The target is methionyl-tRNA formyltransferase from Liberibacter africanus: MEMAIAEKIAKDETRVDFFQSAENVHNHIRALSPFPGAWLEMMIGSKCERVKLLESQLVDGVGMPGEIIDKNFTIACSHGAVCIMRLQRAGGKALNIEDLILGSSIIVGCIVG

The starting antibody Fv, numbered sequentially along each chain: VH: QVQLVQSGAEVKKPGSSVKVSCKASGGTFSNQAISWVRQAPGQGLEWMGWIIPIRGKTNYAQKFQGRVIITADESSNTAYMELNSLKSEDTAVYYCAKRRPGSYKNGVEIGPDNSIIWGQGTMVTVSS VL: DIVLTQTPLSLPVSLGDQASISCRSSQSLLDSNTNAYYHWYLQKPGQSPKLLIYKESILDSGVPDRFSGSGSGTDFTLKISRVEAEDLGVYFCSQLVNGGVWTFGAGTKLELK

Predicted structure:
């Protein structure tokens, strides 16, 4: 019971919070990569999936916090944006974003987090 | 076809509150921000705030902080804007708005991008 | 806070005229940590605003090519090469900034002489 509660709390703390600066989000992703992994939930096709974020870059961008703002999987933060360079779908291999885009749709304008 | 349908016009006394509804149909709701904007007669547009329904997160314009409450009901695909302590200056048409998400697959856009959908507007008149 | 200043506030025209509407941002888009571009809306009497131009110069679907948009630094311009009756109404510029905040200009009323 107590160990399961502690793991749940720690997992929630590794979830990405886009209601902070892009610099903080970028550092959060870097600090947790590759293990345990910063993660978010997003729609891929018709299913909501948990995705680990393994590598990101600071980029210019504006939108709602957590919003995908372009085809390159750039996500707006409270200030600035991050572009996701590598990620890992649940049960899958680590992918570069270019490989994900070839195989799956990315929905610009949707909020992830 | 994605639509935003708002509740009907209201006449209110100063000091009261109003709650305007905005029902989304023909698309997804929970993972898209809903924004609220008002327009006083003969005036420009004024952003009030937004909500992200799936996260329950809001952002309010400082002018309305403390008087506005924006909520969402995911089960009915409906957003609400409540404005308290109404004054005559709050007489306006109130709009909800959202972006239609664009989709990319194999590097090809498969839907409209950055399109904005507005509700029809709700006239709120504040008079004694 | 970002302020958008539109000029003129009223623009009387004859049908067939060229029209030009300006919008100035109090903050340079090139100097900010945003990819935010300005957008243009047309609002006809009794109707909701409708998007005309997004990201400075891209026409929304179904917008006639007599409309064009351009910008440099803090100055943005909407032009109509030949005004038609359906173009009459109030034009607003807008900008999305960090935190998903919308900012709007005061509007320009395009009306017959």
């Amino acid at each position: 019971m107590e160990m399961a509660i502690a793991e749940k709390i720690a997992k929630d703390e590794t979830r990405v919070d886009f209601f902070q600066s892009a610099e903080n989000v970028h550092n959060h992703i870097r600090a947790l990569s590759p293990f345990p992994g910063a993660w978010l939930e997003m729609m891929i096709g018709s299913k909501c999936e948990r995705v680990k974020l393994l590598e990101s870059q600071l980029v210019d961008g504006v939108g709602m916090p957590g919003e995908i703002i372009d085809k390159n999987f750039t996500i707006a933060c409270s200030h600035g944006a991050v572009c996701i360079m590598r990620l890992q779908r649940a049960g899958g291999k680590a992918l570069n974003i270019e490989d994900l885009i070839l195989g799956s749709s990315i929905i610009v304008g949707c909020i992830v987090g | 076809q994605v639509q935003l349908v708002q509740s009907g016009a209201e006449v209110k006394k100063p000091g009261s509150s109003v709650k305007v509804s905005c029902k989304a149909s023909g698309g997804t709701f929970s993972n898209q921000a809903i924004s609220w904007v008002r327009q006083a007669p003969g005036q420009g547009l004024e952003w009030m705030g937004w909500i992200i329904p799936i996260r329950g997160k809001t952002n309010y314009a400082q002018k309305f902080q403390g008087r506005v409450i924006i909520t969402a009901d995911e089960s009915s695909n409906t957003a609400y804007m409540e404005l308290n302590s109404l004054k005559s200056e709050d007489t306006a048409v109130y709009y909800c708005a959202k972006r239609r998400p664009g989709s990319y697959k194999n590097g090809v856009e498969i839907g409209p991008d950055n399109s904005i959908i507005w509700g029809q507007g709700t006239m709120v008149t504040v008079s004694s | 806070d970002i302020v958008l200043t539109q000029t003129p506030l009223s623009l009387p025209v004859s049908l067939g005229d060229q029209a030009s509407i300006s919008c100035r941002s109090s903050q340079s888009l090139l100097d900010s940590n945003t990819n935010a571009y300005y957008h243009w809306y047309l609002q006809k009497p009794g109707q909701s605003p409708k998007l005309l131009i997004y990201k400075e110069s891209i026409l929304d679907s179904g917008v006639p090519d007599r409309f064009s948009g351009s910008g440099s630094g803090t100055d943005f311009t909407l032009k109509i090469s030949r005004v038609e009756a359906e173009d009459l109404g109030v034009y607003f510029c807008s900008q999305l900034v960090n935190g998903g905040v919308w900012t709007f200009g005061a509007g320009t009323k395009l009306e017959l002489k």

Every effect reported here rests on a prediction, with structures and outcomes alike computed rather than measured.

Q: What happens on changing heavy proline 101 to tryptophan and light glycine 99 to arginine?

A: The mutant is a poorer predicted binder, so the start remains the running best. In CDR-H3, Trp101 extends proline's contact with target Cys110 to Ile107 and Gly109. In CDR-L3, Arg99 keeps the backbone hydrogen bond to target Ser78, but neighbouring light Asn98 loses its bonds to target His79 and Gly80, which may outweigh the added packing.

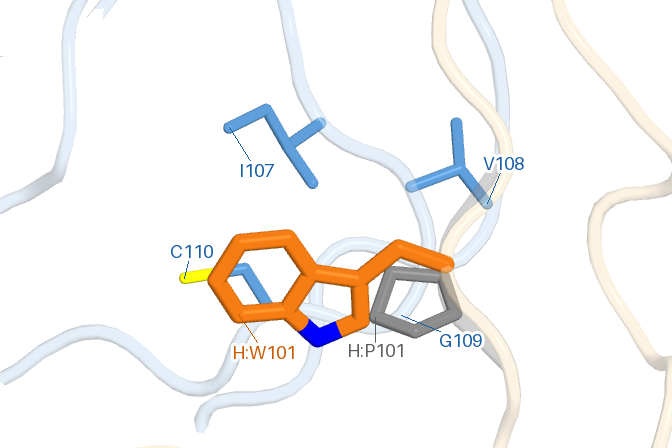
Heavy proline 101 (gray) to tryptophan (orange), with target Ile107, Gly109 and Cys110 (blue). Here and below, any dashes link polar atoms that lie close in one sampled model; a bond that most other predictions lack is treated as absent in the text.

Q: What about heavy arginine 99 to tyrosine with light glycine 100 to phenylalanine?

A: This is a far poorer predicted binder, with no reliable placement on the target. Heavy Arg99 had formed a salt bridge with target Glu67, and light Gly100 a backbone hydrogen bond with target Gly63. Losing the charge or crowding that close backbone approach could be responsible.

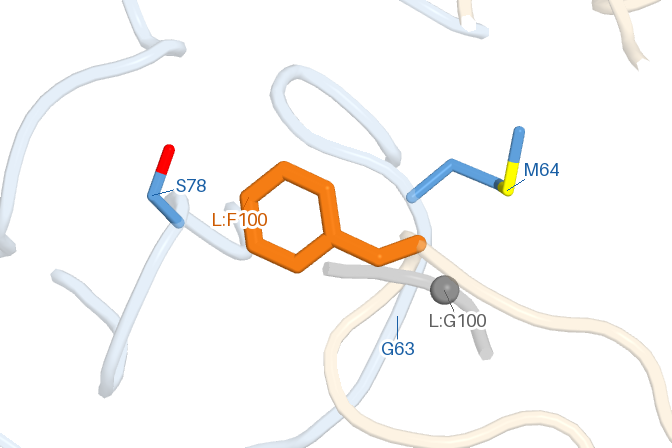
Light glycine 100 to phenylalanine, with target Gly63, Met64 and Ser78.

Q: How do heavy asparagine 31 to aspartate and heavy arginine 55 to proline fare?

A: They give a poorer predicted binder. In CDR-H1, Asp31 retains asparagine's contacts with target Cys110 and Ile111. In CDR-H2, Pro55 removes a positive charge near target Arg15 but makes no lasting contact. These contacts do not explain the decline.

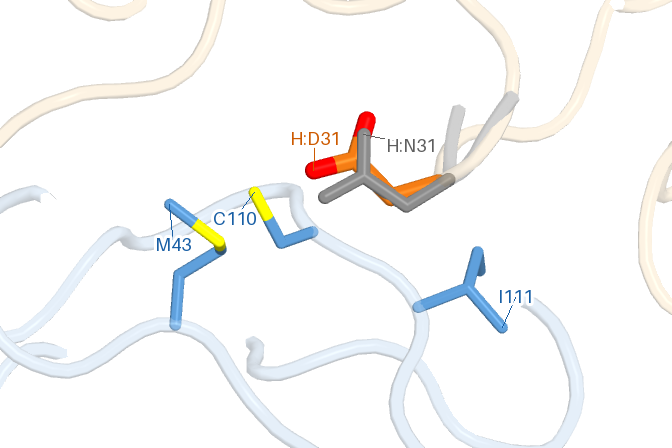
Heavy asparagine 31 to aspartate, with target Met43, Cys110 and Ile111.

Q: What does heavy asparagine 31 to arginine do?

A: It makes a better predicted binder, which becomes the running best. Arg31 keeps the contacts with target Cys110 and Ile111, lies against target Glu41 and Met43, and forms a salt bridge with Glu41. It also hydrogen-bonds to the backbones of Glu41 and Ile111. Its long, positive side chain apparently reaches partners that asparagine cannot.

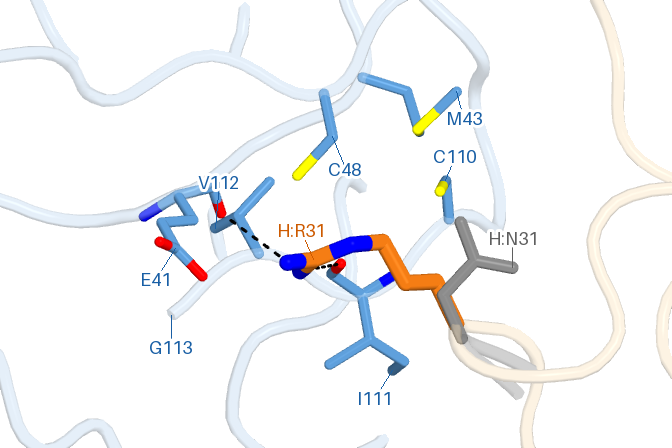
Heavy asparagine 31 to arginine, with target Glu41, Met43, Cys110 and Ile111.

Q: What follows from heavy arginine 55 to tyrosine?

A: Predicted binding is about the same, and the running best stands. Tyr55 trades the like charge near target Arg15 for packing against target Ile111 and Gly113 and a hydrogen bond to the latter's backbone. Heavy Trp50 and Ile52 lose contact with target Phe19, perhaps cancelling the gain.

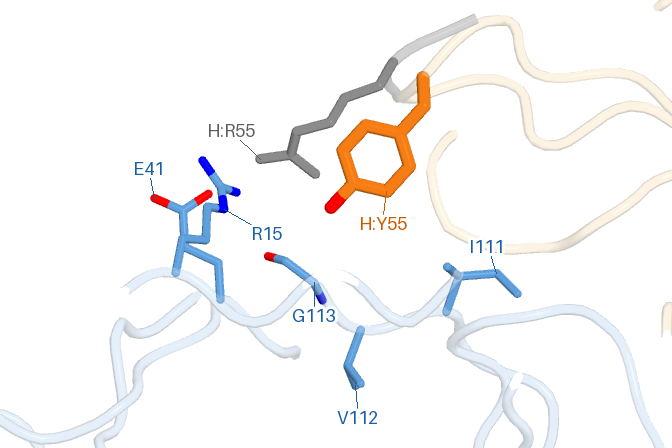
Heavy arginine 55 to tyrosine, with target Arg15, Ile111 and Gly113.

Q: What comes of light aspartate 31 to arginine with light glycine 99 to arginine?

A: The mutant is a comparable predicted binder and is not kept. In CDR-L1, Arg31 turns a contact with target Asp60 into a salt bridge. Light Arg99 rests against target Pro65 and Ser78, but its backbone bond to Ser78 goes, as does the bond from light Asn98 to target Gly80. Gains and losses may balance.

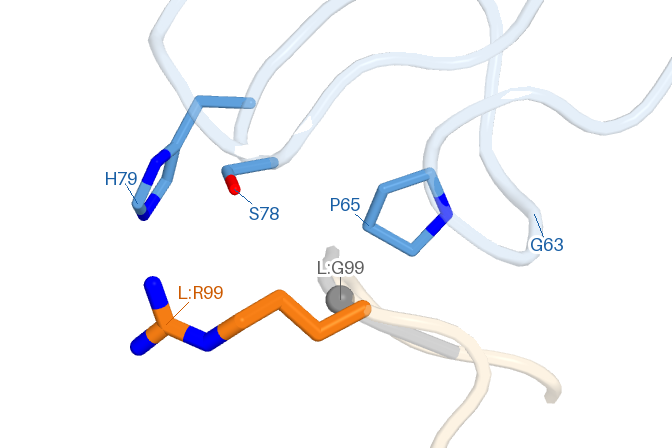
Light glycine 99 to arginine, with target Pro65, Ser78 and His79.

Q: How does the design respond to heavy arginine 55 to isoleucine and heavy proline 101 to glycine?

A: It is neither a better nor a poorer predicted binder, so the running best stays. Ile55 meets target Phe19 while heavy Ile52 loses it, seemingly swapping one hydrophobic contact for another. Gly101, like the proline, only grazes target Ile107 and Val108.

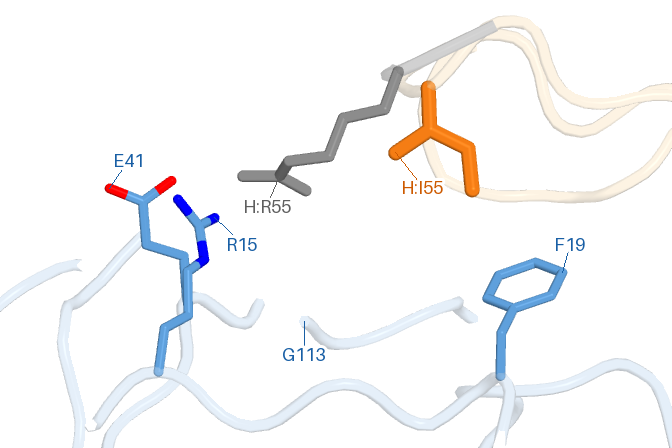
Heavy arginine 55 to isoleucine, with target Arg15 and Phe19.

Q: What about heavy arginine 31 to serine with light glycine 100 to leucine?

A: A far poorer predicted binder results, and its position on the target is uncertain. Serine is too short to reproduce arginine's reach to target Glu41, and leucine adds bulk where glycine bonded to target Gly63. Both mutants enlarging light Gly100 fare badly, suggesting limited room, though neither isolates that replacement.

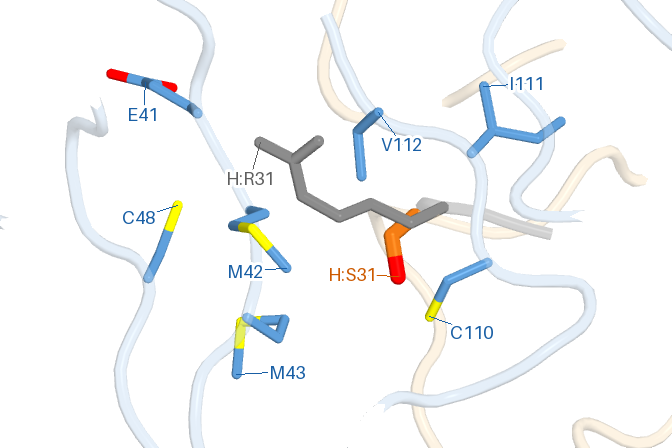
Heavy arginine 31 to serine, with target Glu41, Met43 and Ile111.

Q: What is the effect of heavy arginine 31 to asparagine and heavy lysine 105 to arginine?

A: The pair makes a poorer predicted binder. Asn31 still holds target Cys110 and Ile111 but gives up Glu41 and Met43. In CDR-H3, Arg105 merely brushes target Ile101, Ser104 and Ser105, as lysine does. The reversal at heavy 31 is the likely cause, given its earlier effect alone.

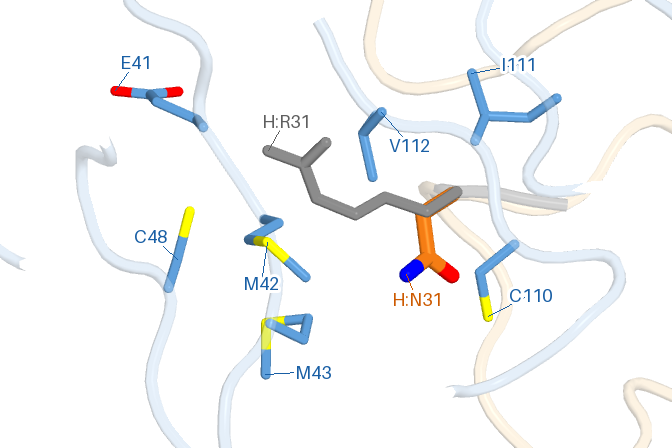
Heavy arginine 31 to asparagine, with target Glu41, Met43 and Cys110.

Q: How do heavy alanine 33 to leucine and heavy tyrosine 104 to leucine fare?

A: This mutant is a far poorer predicted binder, without a trustworthy modelled complex. Ala33 in CDR-H1 had touched target Met64, while Tyr104 in CDR-H3 lay against target Lys71 and Val108. Crowding at the first site, loss of the flat ring at the second, or both could explain it.

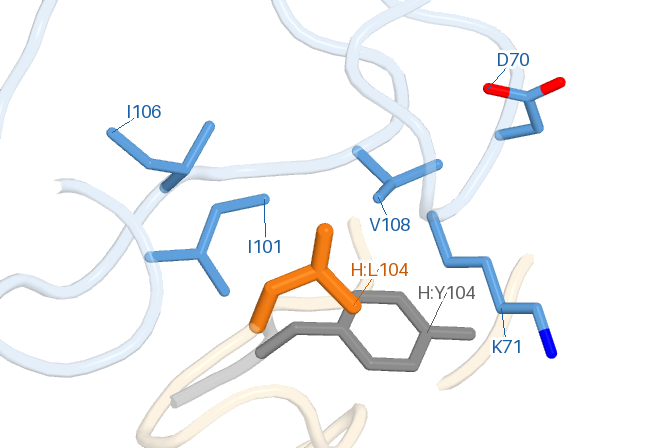
Heavy tyrosine 104 to leucine, with target Lys71, Ile106 and Val108.

Q: What does heavy tyrosine 104 to phenylalanine do?

A: It leaves predicted binding about level, and tyrosine stays. Phe104 preserves the packing against target Lys71 and Val108 and the backbone bond to target Ile106, so the hydroxyl appears dispensable.

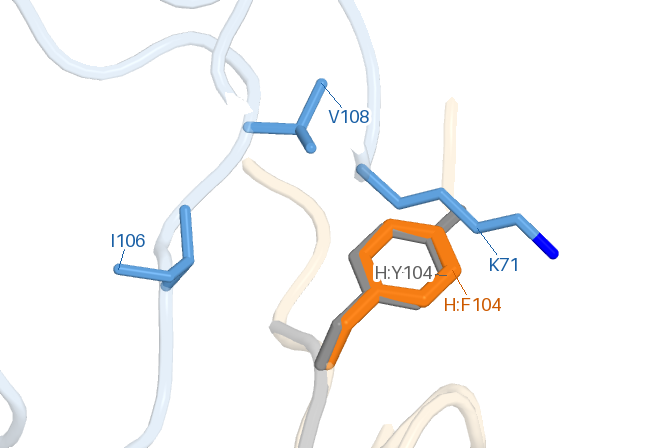
Heavy tyrosine 104 to phenylalanine, with target Lys71, Ile106 and Val108.

Q: What comes of heavy lysine 57 to arginine with heavy arginine 100 to leucine?

A: The result is a better predicted binder, and both replacements enter the running best. In CDR-H2, Arg57 keeps lysine's contact with target Phe19 and adds a salt bridge to target Asp17. Neither residue at heavy 100, in CDR-H3, touches the target consistently, and heavy Arg31 loses its packing and salt bridge with target Glu41. The new bridge is a plausible source of the gain, but the two replacements are not tested apart.

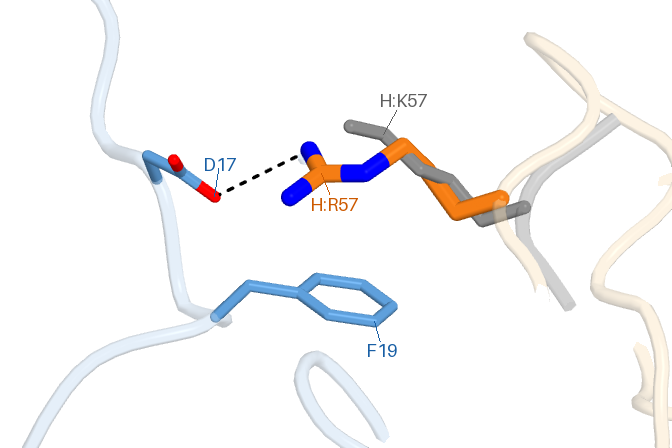
Heavy lysine 57 to arginine, with target Asp17 and Phe19.

Q: What follows from heavy arginine 55 to glutamine and light tyrosine 37 to phenylalanine?

A: They yield a similar predicted binder and are not carried forward. Gln55 removes the like charge near target Arg15 but only skims the surface. In CDR-L1, Phe37 loses tyrosine's packing against target Gly61 and Val62, and heavy Arg31 also sheds some contacts. Reduced repulsion may offset these losses.

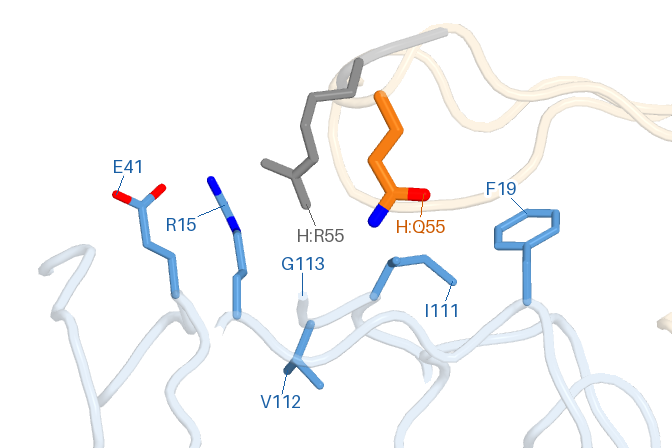
Heavy arginine 55 to glutamine, with target Arg15, Phe19 and Gly113.

Q: What happens with heavy alanine 33 to glycine and heavy glycine 102 to isoleucine?

A: Together they make a better predicted binder, the new running best. Gly33 has less contact than alanine with target Met64, which heavy Ile52 now meets, possibly using the freed room. In CDR-H3, Ile102 simply keeps glycine's backbone bond to target Val108. The contacts do not settle which replacement helps.

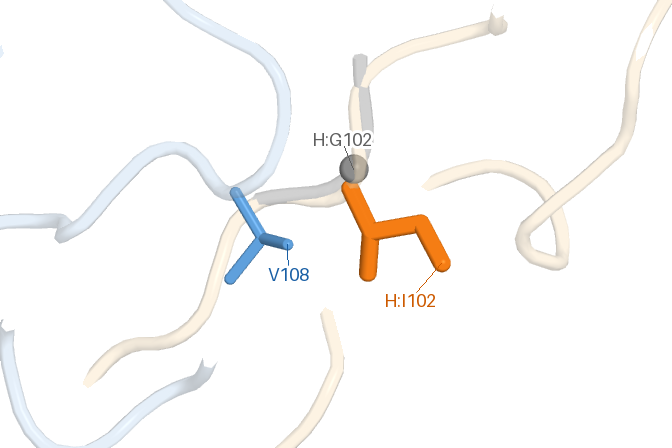
Heavy glycine 102 to isoleucine, with target Val108.

Q: What about heavy lysine 105 to phenylalanine with light valine 97 to leucine?

A: Predicted binding hardly moves, and neither is kept. Phe105 settles against target Ser104, which lysine only grazed, while Leu97 in CDR-L3 stays as marginal to target Val62 as valine was. Both positions seem peripheral.

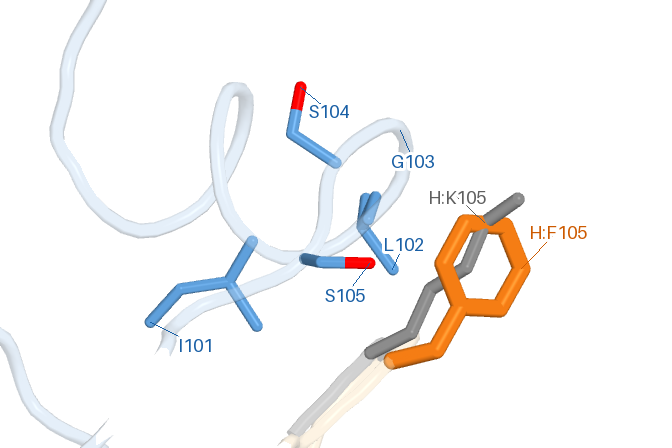
Heavy lysine 105 to phenylalanine, with target Ile101, Ser104 and Ser105.

The overall best, a far better predicted binder than the start with a confidently modelled interface, carries heavy Arg31, Gly33, Arg57, Leu100 and Ile102: VH: QVQLVQSGAEVKKPGSSVKVSCKASGGTFSRQGISWVRQAPGQGLEWMGWIIPIRGRTNYAQKFQGRVIITADESSNTAYMELNSLKSEDTAVYYCAKRLPISYKNGVEIGPDNSIIWGQGTMVTVSS VL: DIVLTQTPLSLPVSLGDQASISCRSSQSLLDSNTNAYYHWYLQKPGQSPKLLIYKESILDSGVPDRFSGSGSGTDFTLKISRVEAEDLGVYFCSQLVNGGVWTFGAGTKLELK

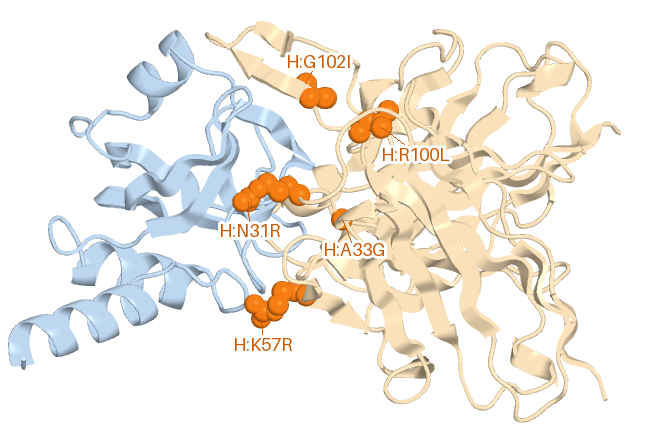
The final complex, with the target pale blue, the binder pale orange and side chains differing from the start as orange spheres.

The predictions favor a long, hydrogen-bonding arginine at heavy 31, reaching target Glu41, Met43 and Ile111; this is the only gain traced to a single replacement. Within paired replacements, they also favor arginine at heavy 57 beside target Asp17, leucine at heavy 100, glycine at heavy 33 and isoleucine at heavy 102. Heavy Trp50 and Ile52 supply hydrophobic cover for target Phe19 and Met64, heavy Arg99 pairs with target Glu67, and either tyrosine or phenylalanine suits heavy 104. Backbone hydrogen bonds tie heavy 102, 104 and 106 to target Val108, Ile106 and Ile101, and light 99 and 100 to target Ser78 and Gly63.

Replacements at heavy 55 and 105 bring no predicted gain in the mutants tried. On the evidence of paired replacements, the changes to avoid are bulk at light 100 or heavy 33, loss of the positive charge at heavy 99, and loss of the aromatic ring at heavy 104.